# Sequence Changes in a Minibinder Against an Aminopeptidase N-Terminal Domain

The target is the peptidase M17 leucyl aminopeptidase N-terminal domain-containing protein from Myxococcia.

Target sequence: MNLGFVAPDLRQLDRARAGALVLFLHEDEVPLPDIRGLVDWRLCGTLSRLVALGRLRGADGETTLMPVGHRLACERLLVLGLGPRRTLAAAELGAQVRRALRTLAGIRVHSAAIALPGRPGGPTDPVAALEELLAVAPDVPEVDEIVVVDDPIAQKAMNAALDLQRRRG

Starting binder sequence: MLRILSFRYKLNDKEQVINVPFDDDVDEAIEYLRRFLEELLSDAEENGDDDEDKEDIKREFEEAVRRVEEEDEEEER

Here is the predicted structure of the unmutated complex.
């Protein structure tokens, strides 16, 4: 698996050229925060409209698959519901990341830009989220290029954690 | 206008919902969901998932497509 990082802004997302963009949403996360709001701006408010219509709720088991045309550099947008707002434990983080990777494999997407659950701007520790991604990625080898979307401070912490693992392993 | 092709199914006792929003091209939305369905059923077959679940998934897909096509016919009247 090839792992990269981009900042949570629209220019960096366009440069990633991923096959899909993956976003997570808890129930009642409105207005859409952080990169999710910026992506919605690029989509002319389509995600916010789906929320207002009750069709995008962030419910557990909810998947929204959008062809994005020319509005984003990726071909598909995937929004995965996380259920009620809460701080996710490590096992839940791993399960949600595995769910995202399996969904990508199911639609034959091999490269993705992913804003991990509870990131950016949320309560989840970025190193903990990265560790769960690394733990579950071998289970879904069909997805072999992943770009994590997170702020520069989180990227620095995640890169430092990767360097430590490589020295030990 | 913004419309949504929605498809609800159960797999391994877990309820799932797939939403495919679209504006003008209902056929493109149906094709997108059909490709997802093909991958879902292929994975289910490889995993040895229940034949009843796979048949229920197919039925739910056909129902979702019928529903959105009926919406088009009602608007034209």
């Amino acid at each position: 698996m090839n792992l990269g990082f981009v900042a949570p802004d629209l220019r960096q997302l366009d440069r990633a050229r991923a096959g899909a963009l993956v976003l997570f949403l808890h129930e009642d996360e409105v207005p859409l925060p952080d990169i999710r709001g910026l992506v919605d701006w690029r989509l002319c408010g389509t995600l916010s409209r789906l929320v207002a219509l009750g069709r995008l709720r962030g419910a557990d088991g909810e998947t929204t698959l959008m062809p994005v045309g020319h509005r984003l550099a990726c071909e598909r947008l995937l929004v995965l519901g996380l259920g009620p707002r809460r701080t996710l434990a490590a096992a839940e983080l791993g399960a949600q990341v595995r769910r995202a990777l399996r969904t990508l494999a199911g639609i034959r997407v091999h490269s993705a830009a992913i804003a991990l659950p509870g990131r950016p701007g949320g309560p989840t520790d970025p190193v903990a989220a990265l560790e769960e991604l690394l733990a579950v990625a071998p289970d879904v080898p069909e997805v072999d290029e992943i770009v994590v979307v997170d702020d520069p401070i989180a990227q620095k912490a995640m890169n430092a954690a990767l360097d430590l693992q490589r020295r030990r392993g | 206008m913004l419309r949504i092709l929605s498809f609800r199914y159960k797999l391994n006792d877990k309820e799932q919902v797939i939403n495919v929003p679209f504006d003008d091209d209902v056929d493109e939305a149906i094709e997108y969901l059909r490709r997802f369905l093909e991958e879902l059923l292929s994975d289910a077959e490889e995993n040895g998932d229940d034949d009843e679940d796979k048949e229920d998934i197919k039925r739910e897909f056909e129902e979702a497509v019928r529903r959105v096509e009926e919406e088009d016919e009602e608007e034209e009247r």

The structures and the effect of every sequence change were computed, inferred from how a structure prediction model judged the interface, and nothing was measured.

## 1. Proline 21 to phenylalanine

The proline 21 to phenylalanine variant was predicted to be a better binder than the parent sequence, and the replacement was carried forward. Position 21 lies on the binder's second strand, where proline touched Leu50, Thr64 and Met66 of the target. Phenylalanine kept all three contacts and added a backbone hydrogen bond with target Leu65. Proline lacks the backbone N–H that other residues have, so removing it probably helped the two strands pair. Nearby, binder Asn19 gained a hydrogen bond to Thr64, while Leu2 moved from Thr46 and Arg49 to Pro67.

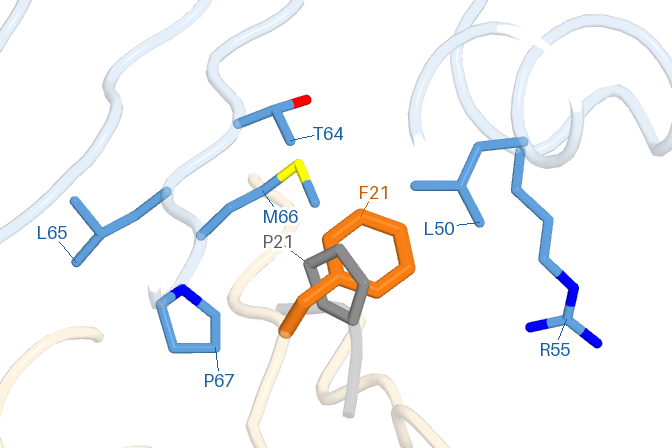
Close-up of proline 21 to phenylalanine near target Leu50, Thr64, Leu65 and Met66, with the old side chain in gray, the new one in orange and the target's residues in blue. Throughout, dashed lines are the polar contacts of just the one model drawn; the text goes by what most predictions agree on, which may be fewer bonds.

## 2. Leucine 2 to tryptophan, with asparagine 19 to lysine

With leucine 2 replaced by tryptophan and asparagine 19 by lysine, the binder was expected to bind the target less readily, so the parent sequence stayed as it was. Trp2, in a loop, touched target Thr46 as well as Pro67. Lys19, on the second strand, formed a salt bridge with Glu62 and kept its backbone bonds with Thr63 and Leu65, but the hydrogen bond to Thr64 was gone. On the binder's first helix, Phe36 lost Leu65 and Ile107. The new charge pair perhaps did not repay that lost hydrophobic contact, though the two replacements cannot be separated.

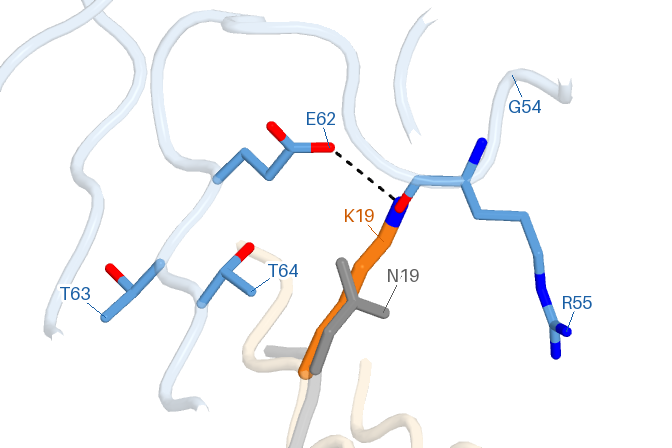
Close-up of asparagine 19 to lysine near target Arg55, Glu62, Thr63 and Thr64.

## 3. Valine 17 to asparagine, with asparagine 19 to histidine

When valine 17 became asparagine and asparagine 19 became histidine, predicted binding to the target declined, and neither replacement was kept. Val17 had rested against target Glu62 and shared a backbone hydrogen bond with Thr63. Asn17 kept the backbone bond and added one with Gly61, but its contact with Glu62 disappeared. His19 still touched Thr64 and paired with Thr63 and Leu65 through its backbone, yet lost the hydrogen bond to Thr64. Phe36 again came away from Leu65 and Ile107. Backbone pairing alone was apparently not enough to offset these losses.

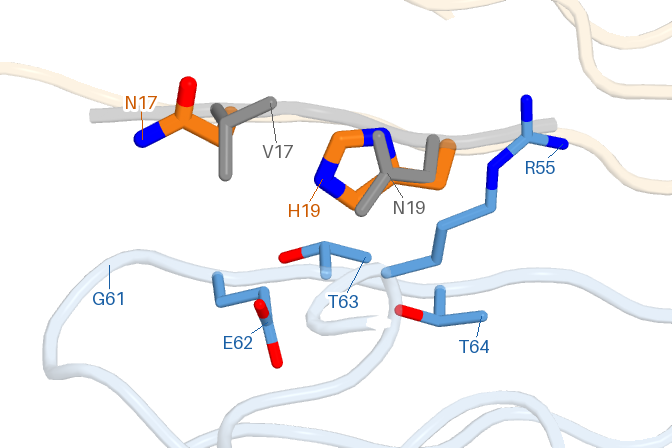
Close-up of valine 17 to asparagine and asparagine 19 to histidine near target Gly61, Glu62, Thr63 and Thr64.

## 4. Phenylalanine 22 to valine

For the binder carrying phenylalanine 22 to valine, association with the target was predicted to be disfavored relative to the parent sequence, which was retained. Phe22, at the end of the second strand, made only marginal contact with target Pro67, and valine made none. Other binder residues shifted too: Leu2 lost Pro67, Gln16 lost Gly61 and Tyr32 lost Ile107, while Val17 gained a backbone bond with Gly61. Valine is smaller and not aromatic, so it may have supported its surroundings less well.

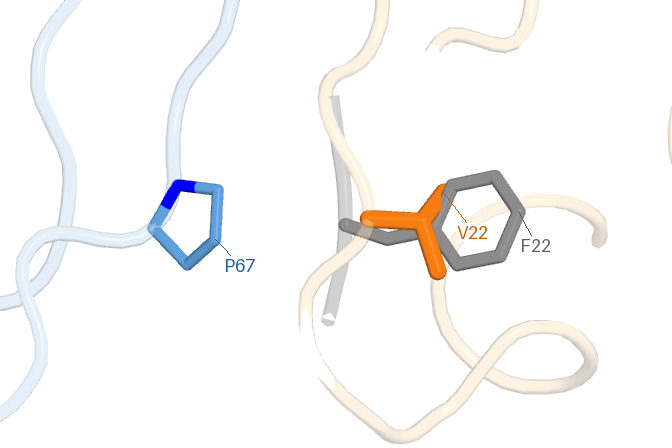
Close-up of phenylalanine 22 to valine near target Pro67.

## 5. Leucine 2 to phenylalanine, with phenylalanine 21 to tryptophan

The variant with leucine 2 to phenylalanine and phenylalanine 21 to tryptophan looked, by prediction, like a worse binder than the parent sequence, and it was set aside. Phe2 touched target Thr46 instead of Pro67. Trp21 held Leu50, Met66 and the backbone bond with Leu65, but exchanged Thr64 for Arg55. Elsewhere, Asn19 lost its hydrogen bond to Thr64, Tyr32 lost Ile107 and Phe36 lost Leu65. The larger aromatic side chains may have fitted less comfortably, but the pair does not show which one mattered.

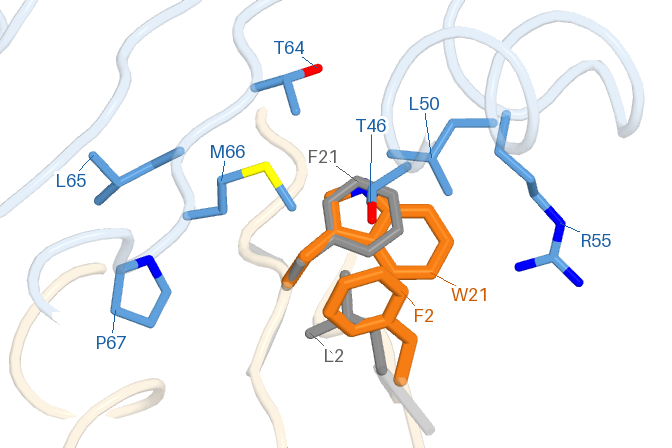
Close-up of leucine 2 to phenylalanine and phenylalanine 21 to tryptophan near target Thr46, Leu50, Arg55 and Met66.

## 6. Glutamine 16 to arginine, with aspartate 43 to glutamate

With glutamine 16 replaced by arginine and aspartate 43 by glutamate, the binder was predicted to bind the target far more readily, and both replacements were carried forward. Gln16, on the second strand, had touched only target Gly61. Arg16 kept that contact and formed a salt bridge with Asp60, a pairing of opposite charges that plausibly contributed. On the first helix, Asp43 had its own salt bridge with target Arg102. Glu43 only touched Arg102, while binder Glu46 took up a salt bridge with it. Phe36 also gained Thr63. The two replacements were not tested apart.

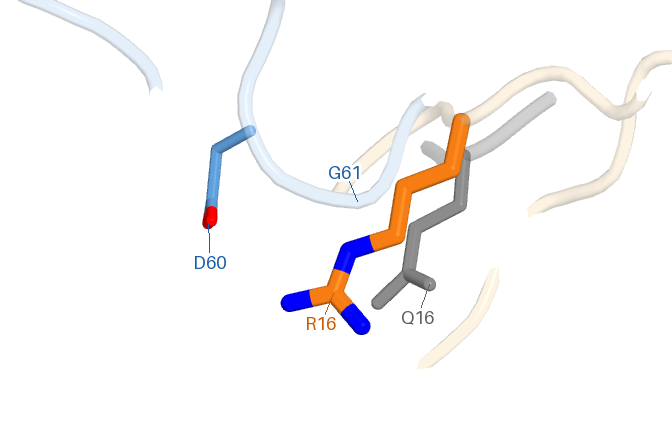
Close-up of glutamine 16 to arginine near target Asp60 and Gly61.

## 7. Arginine 35 to leucine

When arginine 35 was replaced by leucine, predicted binding to the target improved, and the leucine was kept. Arg35, on the first helix, had touched target Gly106, Ile107 and Arg108, which put two positive charges close together. Leu35 still touched Ile107 and Arg108. The likely benefit was an uncharged, hydrophobic side chain beside Ile107 and no repulsion with Arg108.

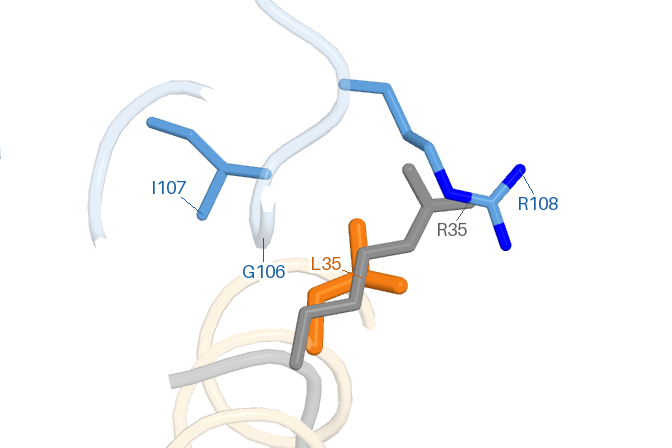
Close-up of arginine 35 to leucine near target Gly106, Ile107 and Arg108.

## 8. Glutamate 43 to arginine, with glutamate 46 to proline

For the binder carrying glutamate 43 to arginine and glutamate 46 to proline, association with the target was predicted to be strongly disfavored, and the parent sequence stood. Both positions lie on the first helix, facing target Arg102. Arg43 kept only a marginal contact there, and Pro46 had none, so the salt bridge from Glu46 was lost. Phe36 gained Leu78. Replacing negative charge with positive or neutral side chains beside an arginine is a reasonable explanation for the drop.

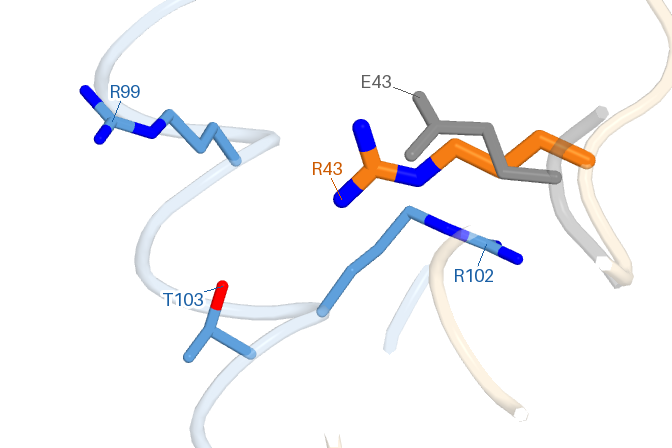
Close-up of glutamate 43 to arginine near target Arg99, Arg102 and Thr103.

## 9. Leucine 35 to valine

The leucine 35 to valine variant was predicted to be a far worse binder than the parent sequence, so leucine remained. Val35 touched target Gly106 but no longer reached Ile107 or Arg108. Further along the helix, Glu43 lost its contact with Arg102, and Glu46 lost its salt bridge with the same residue. Valine's shorter side chain probably could not fill the space that leucine had occupied.

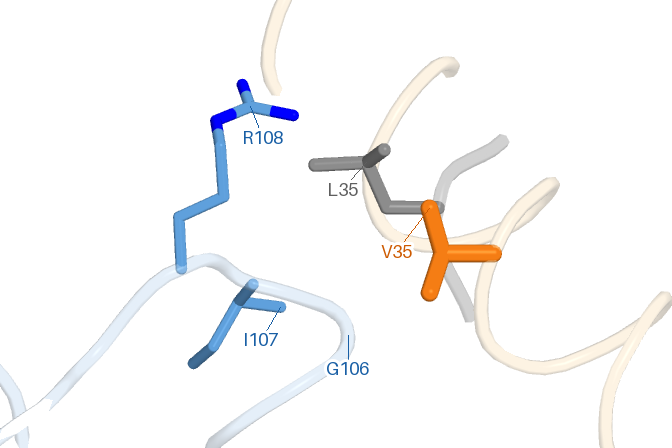
Close-up of leucine 35 to valine near target Gly106, Ile107 and Arg108.

## 10. Isoleucine 4 to leucine, leucine 35 to tyrosine and serine 42 to isoleucine

With isoleucine 4 changed to leucine, leucine 35 to tyrosine and serine 42 to isoleucine, the binder was expected to bind the target far less readily, and none of the three was kept. Leu4, on the first strand, still touched target Arg55. Tyr35 touched Gly106, Ile107 and Arg108, one residue more than leucine had. Ile42 lost serine's slight contact with Arg102. Binder Glu39 lost its salt bridge with Arg102, and Glu43 its contact there. That lost charge pairing may explain part of the decline, but no single replacement can be blamed.

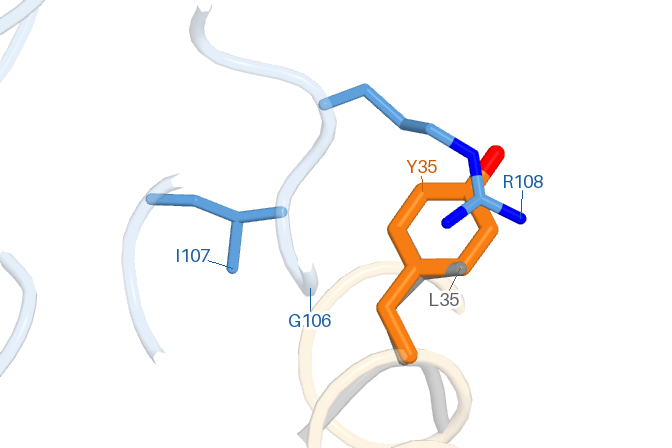
Close-up of leucine 35 to tyrosine near target Gly106, Ile107 and Arg108.

## 11. Isoleucine 4 to valine

When isoleucine 4 was replaced by valine, predicted binding to the target held steady, and the parent sequence was left unchanged. Ile4 had rested against target Arg55, and Val4 only grazed it. Both side chains are hydrophobic, and the contact was probably too small for the difference to register.

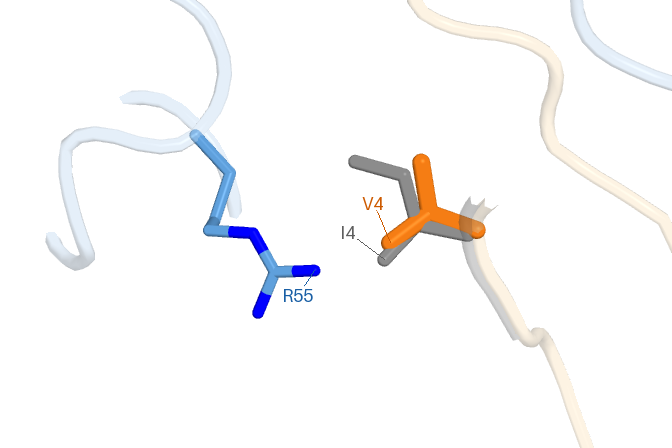
Close-up of isoleucine 4 to valine near target Arg55.

## 12. Arginine 66 to glutamate

For the binder carrying arginine 66 to glutamate, association with the target was predicted to be on par with the parent sequence, and the replacement was not adopted. Position 66 is on the binder's second helix. Neither side chain had a lasting contact with the target, which probably explains why reversing the charge made little difference.

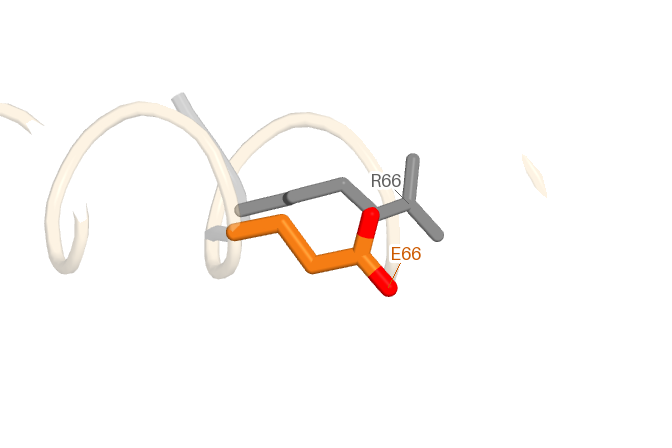
Close-up of arginine 66 to glutamate, with no target residue near enough to be drawn.

## 13. Glutamate 69 to arginine

The glutamate 69 to arginine variant was predicted to be neither a better nor a worse binder than the parent sequence, which again stayed in place. This position is also on the second helix, and neither the old nor the new side chain held any target residue. The opposite charge reversal thus gave the same picture, consistent with a site outside the interface.

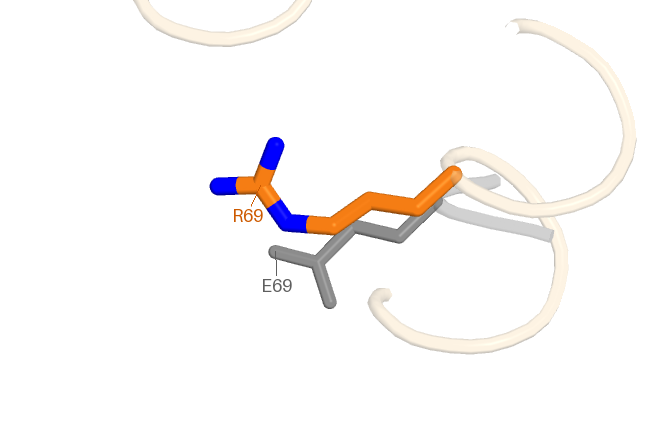
Close-up of glutamate 69 to arginine, with no target residue near enough to be drawn.

## 14. Valine 20 to proline, phenylalanine 21 to tyrosine and leucine 35 to methionine

With valine 20 changed to proline, phenylalanine 21 to tyrosine and leucine 35 to methionine, the binder was predicted to bind the target far less readily, and all three were dropped. In the parent sequence, Val20 made slight contact with target Leu65, Phe21 touched Leu50, Thr64 and Met66, and Leu35 touched Ile107 and Arg108. The model could not place this variant on the target with confidence, so its new contacts cannot be read. Proline within the pairing strand is a plausible culprit, but the group does not prove it.

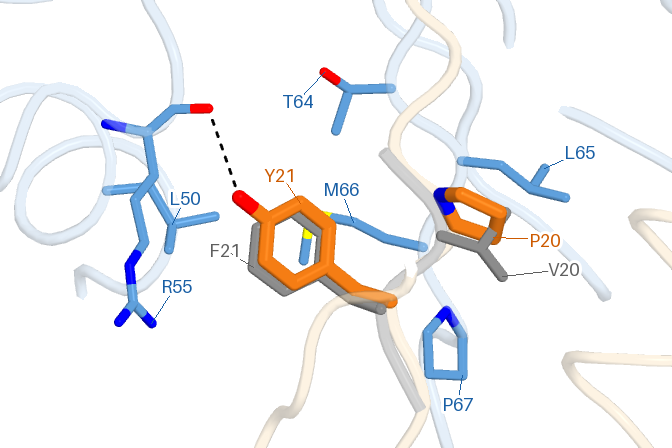
Close-up of valine 20 to proline and phenylalanine 21 to tyrosine near target Leu50, Thr64, Leu65 and Met66.

## 15. Glutamate 39 to leucine

When glutamate 39 was replaced by leucine, predicted binding to the target was unchanged, and glutamate stayed in the parent sequence. Glu39, on the first helix, had a salt bridge with target Arg102. Leu39 still touched Arg102 but could not pair with its charge. Binder Glu43 formed a salt bridge with Arg102 instead, which may have made up for the loss.

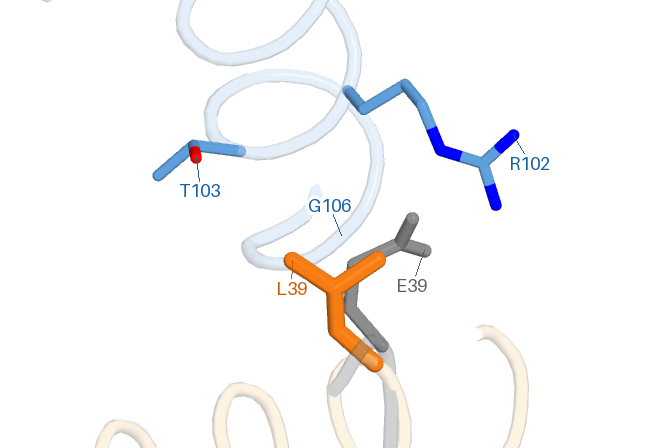
Close-up of glutamate 39 to leucine near target Arg102, Thr103 and Gly106.

## 16. Phenylalanine 21 to leucine, aspartate 23 to glutamate and glutamate 39 to leucine

For the binder carrying phenylalanine 21 to leucine, aspartate 23 to glutamate and glutamate 39 to leucine, association with the target was predicted to be favored over the parent sequence, and all three were carried forward. Leu21 kept target Leu50, Met66 and the backbone bond with Leu65, but gave up Thr64. Glu23, in a loop, lost aspartate's slight contact with Pro67. Leu39 only grazed Arg102 and Thr103, while Glu43 again formed a salt bridge with Arg102. Binder Ser6 gained a hydrogen bond to Arg55. Because leucine 39 alone had changed little, the gain probably depended on the other two replacements or on the combination.

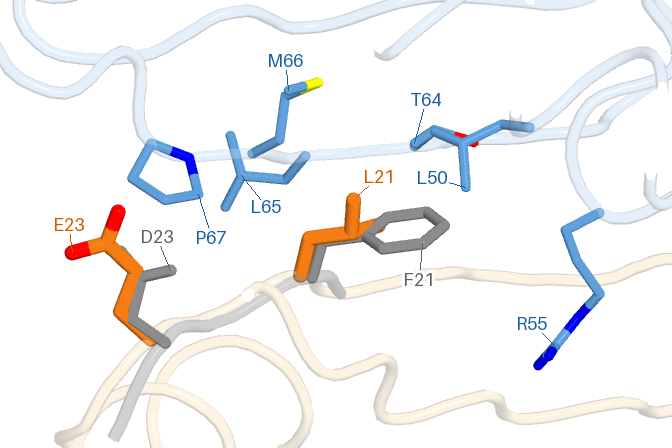
Close-up of phenylalanine 21 to leucine and aspartate 23 to glutamate near target Leu50, Leu65, Met66 and Pro67.

## The final sequence

The variant from the sixteenth trial was the best overall, and it was predicted to be a far better binder than the starting design.

Final binder sequence: MLRILSFRYKLNDKERVINVLFEDDVDEAIEYLRLFLELLLSEAEENGDDDEDKEDIKREFEEAVRRVEEEDEEEER

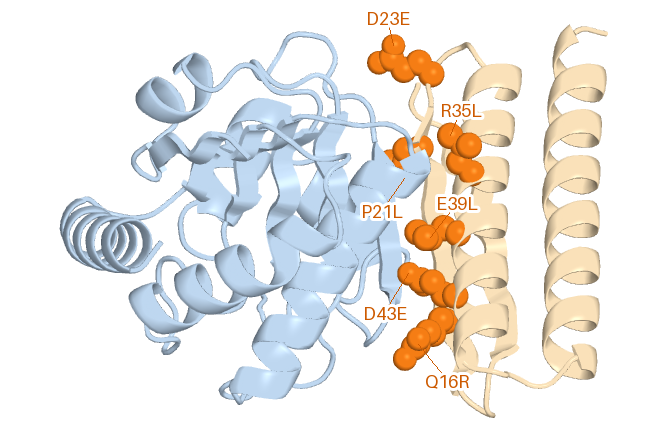
The whole final complex, with the target in pale blue, the binder in pale orange and the side chains that differ from the start as orange spheres.

## What this target wants from a binder

The predictions favored a binder strand that pairs with target residues 61 to 65 through its backbone. Position 21 on that strand suited a hydrophobic residue other than proline. Phenylalanine improved on proline by itself, and leucine did well within a group. Tryptophan and tyrosine appeared only in weaker groups, so their own effects remain unclear. Valine 17 and asparagine 19 are sensible to keep, although their replacements were tested only together or with others. Phenylalanine 22 deserved its place despite little direct contact.

Charge mattered at the edges. Arginine 16 faced target Asp60, and glutamates 43 and 46 faced Arg102. Their arrival or removal in pairs came with large predicted changes. Position 39 accepted either glutamate or leucine while Glu43 could serve Arg102.

Position 35 favored leucine against Ile107 and Arg108. Arginine was poorer there and valine much poorer, while tyrosine and methionine were seen only in failing groups. Position 4 tolerated valine, and positions 66 and 69 tolerated charge reversal.

The predictions advise against placing positive charge beside Arg102 or Arg108, shortening leucine 35, or putting proline in the pairing strand, with the caution that proline 20 was never tested alone.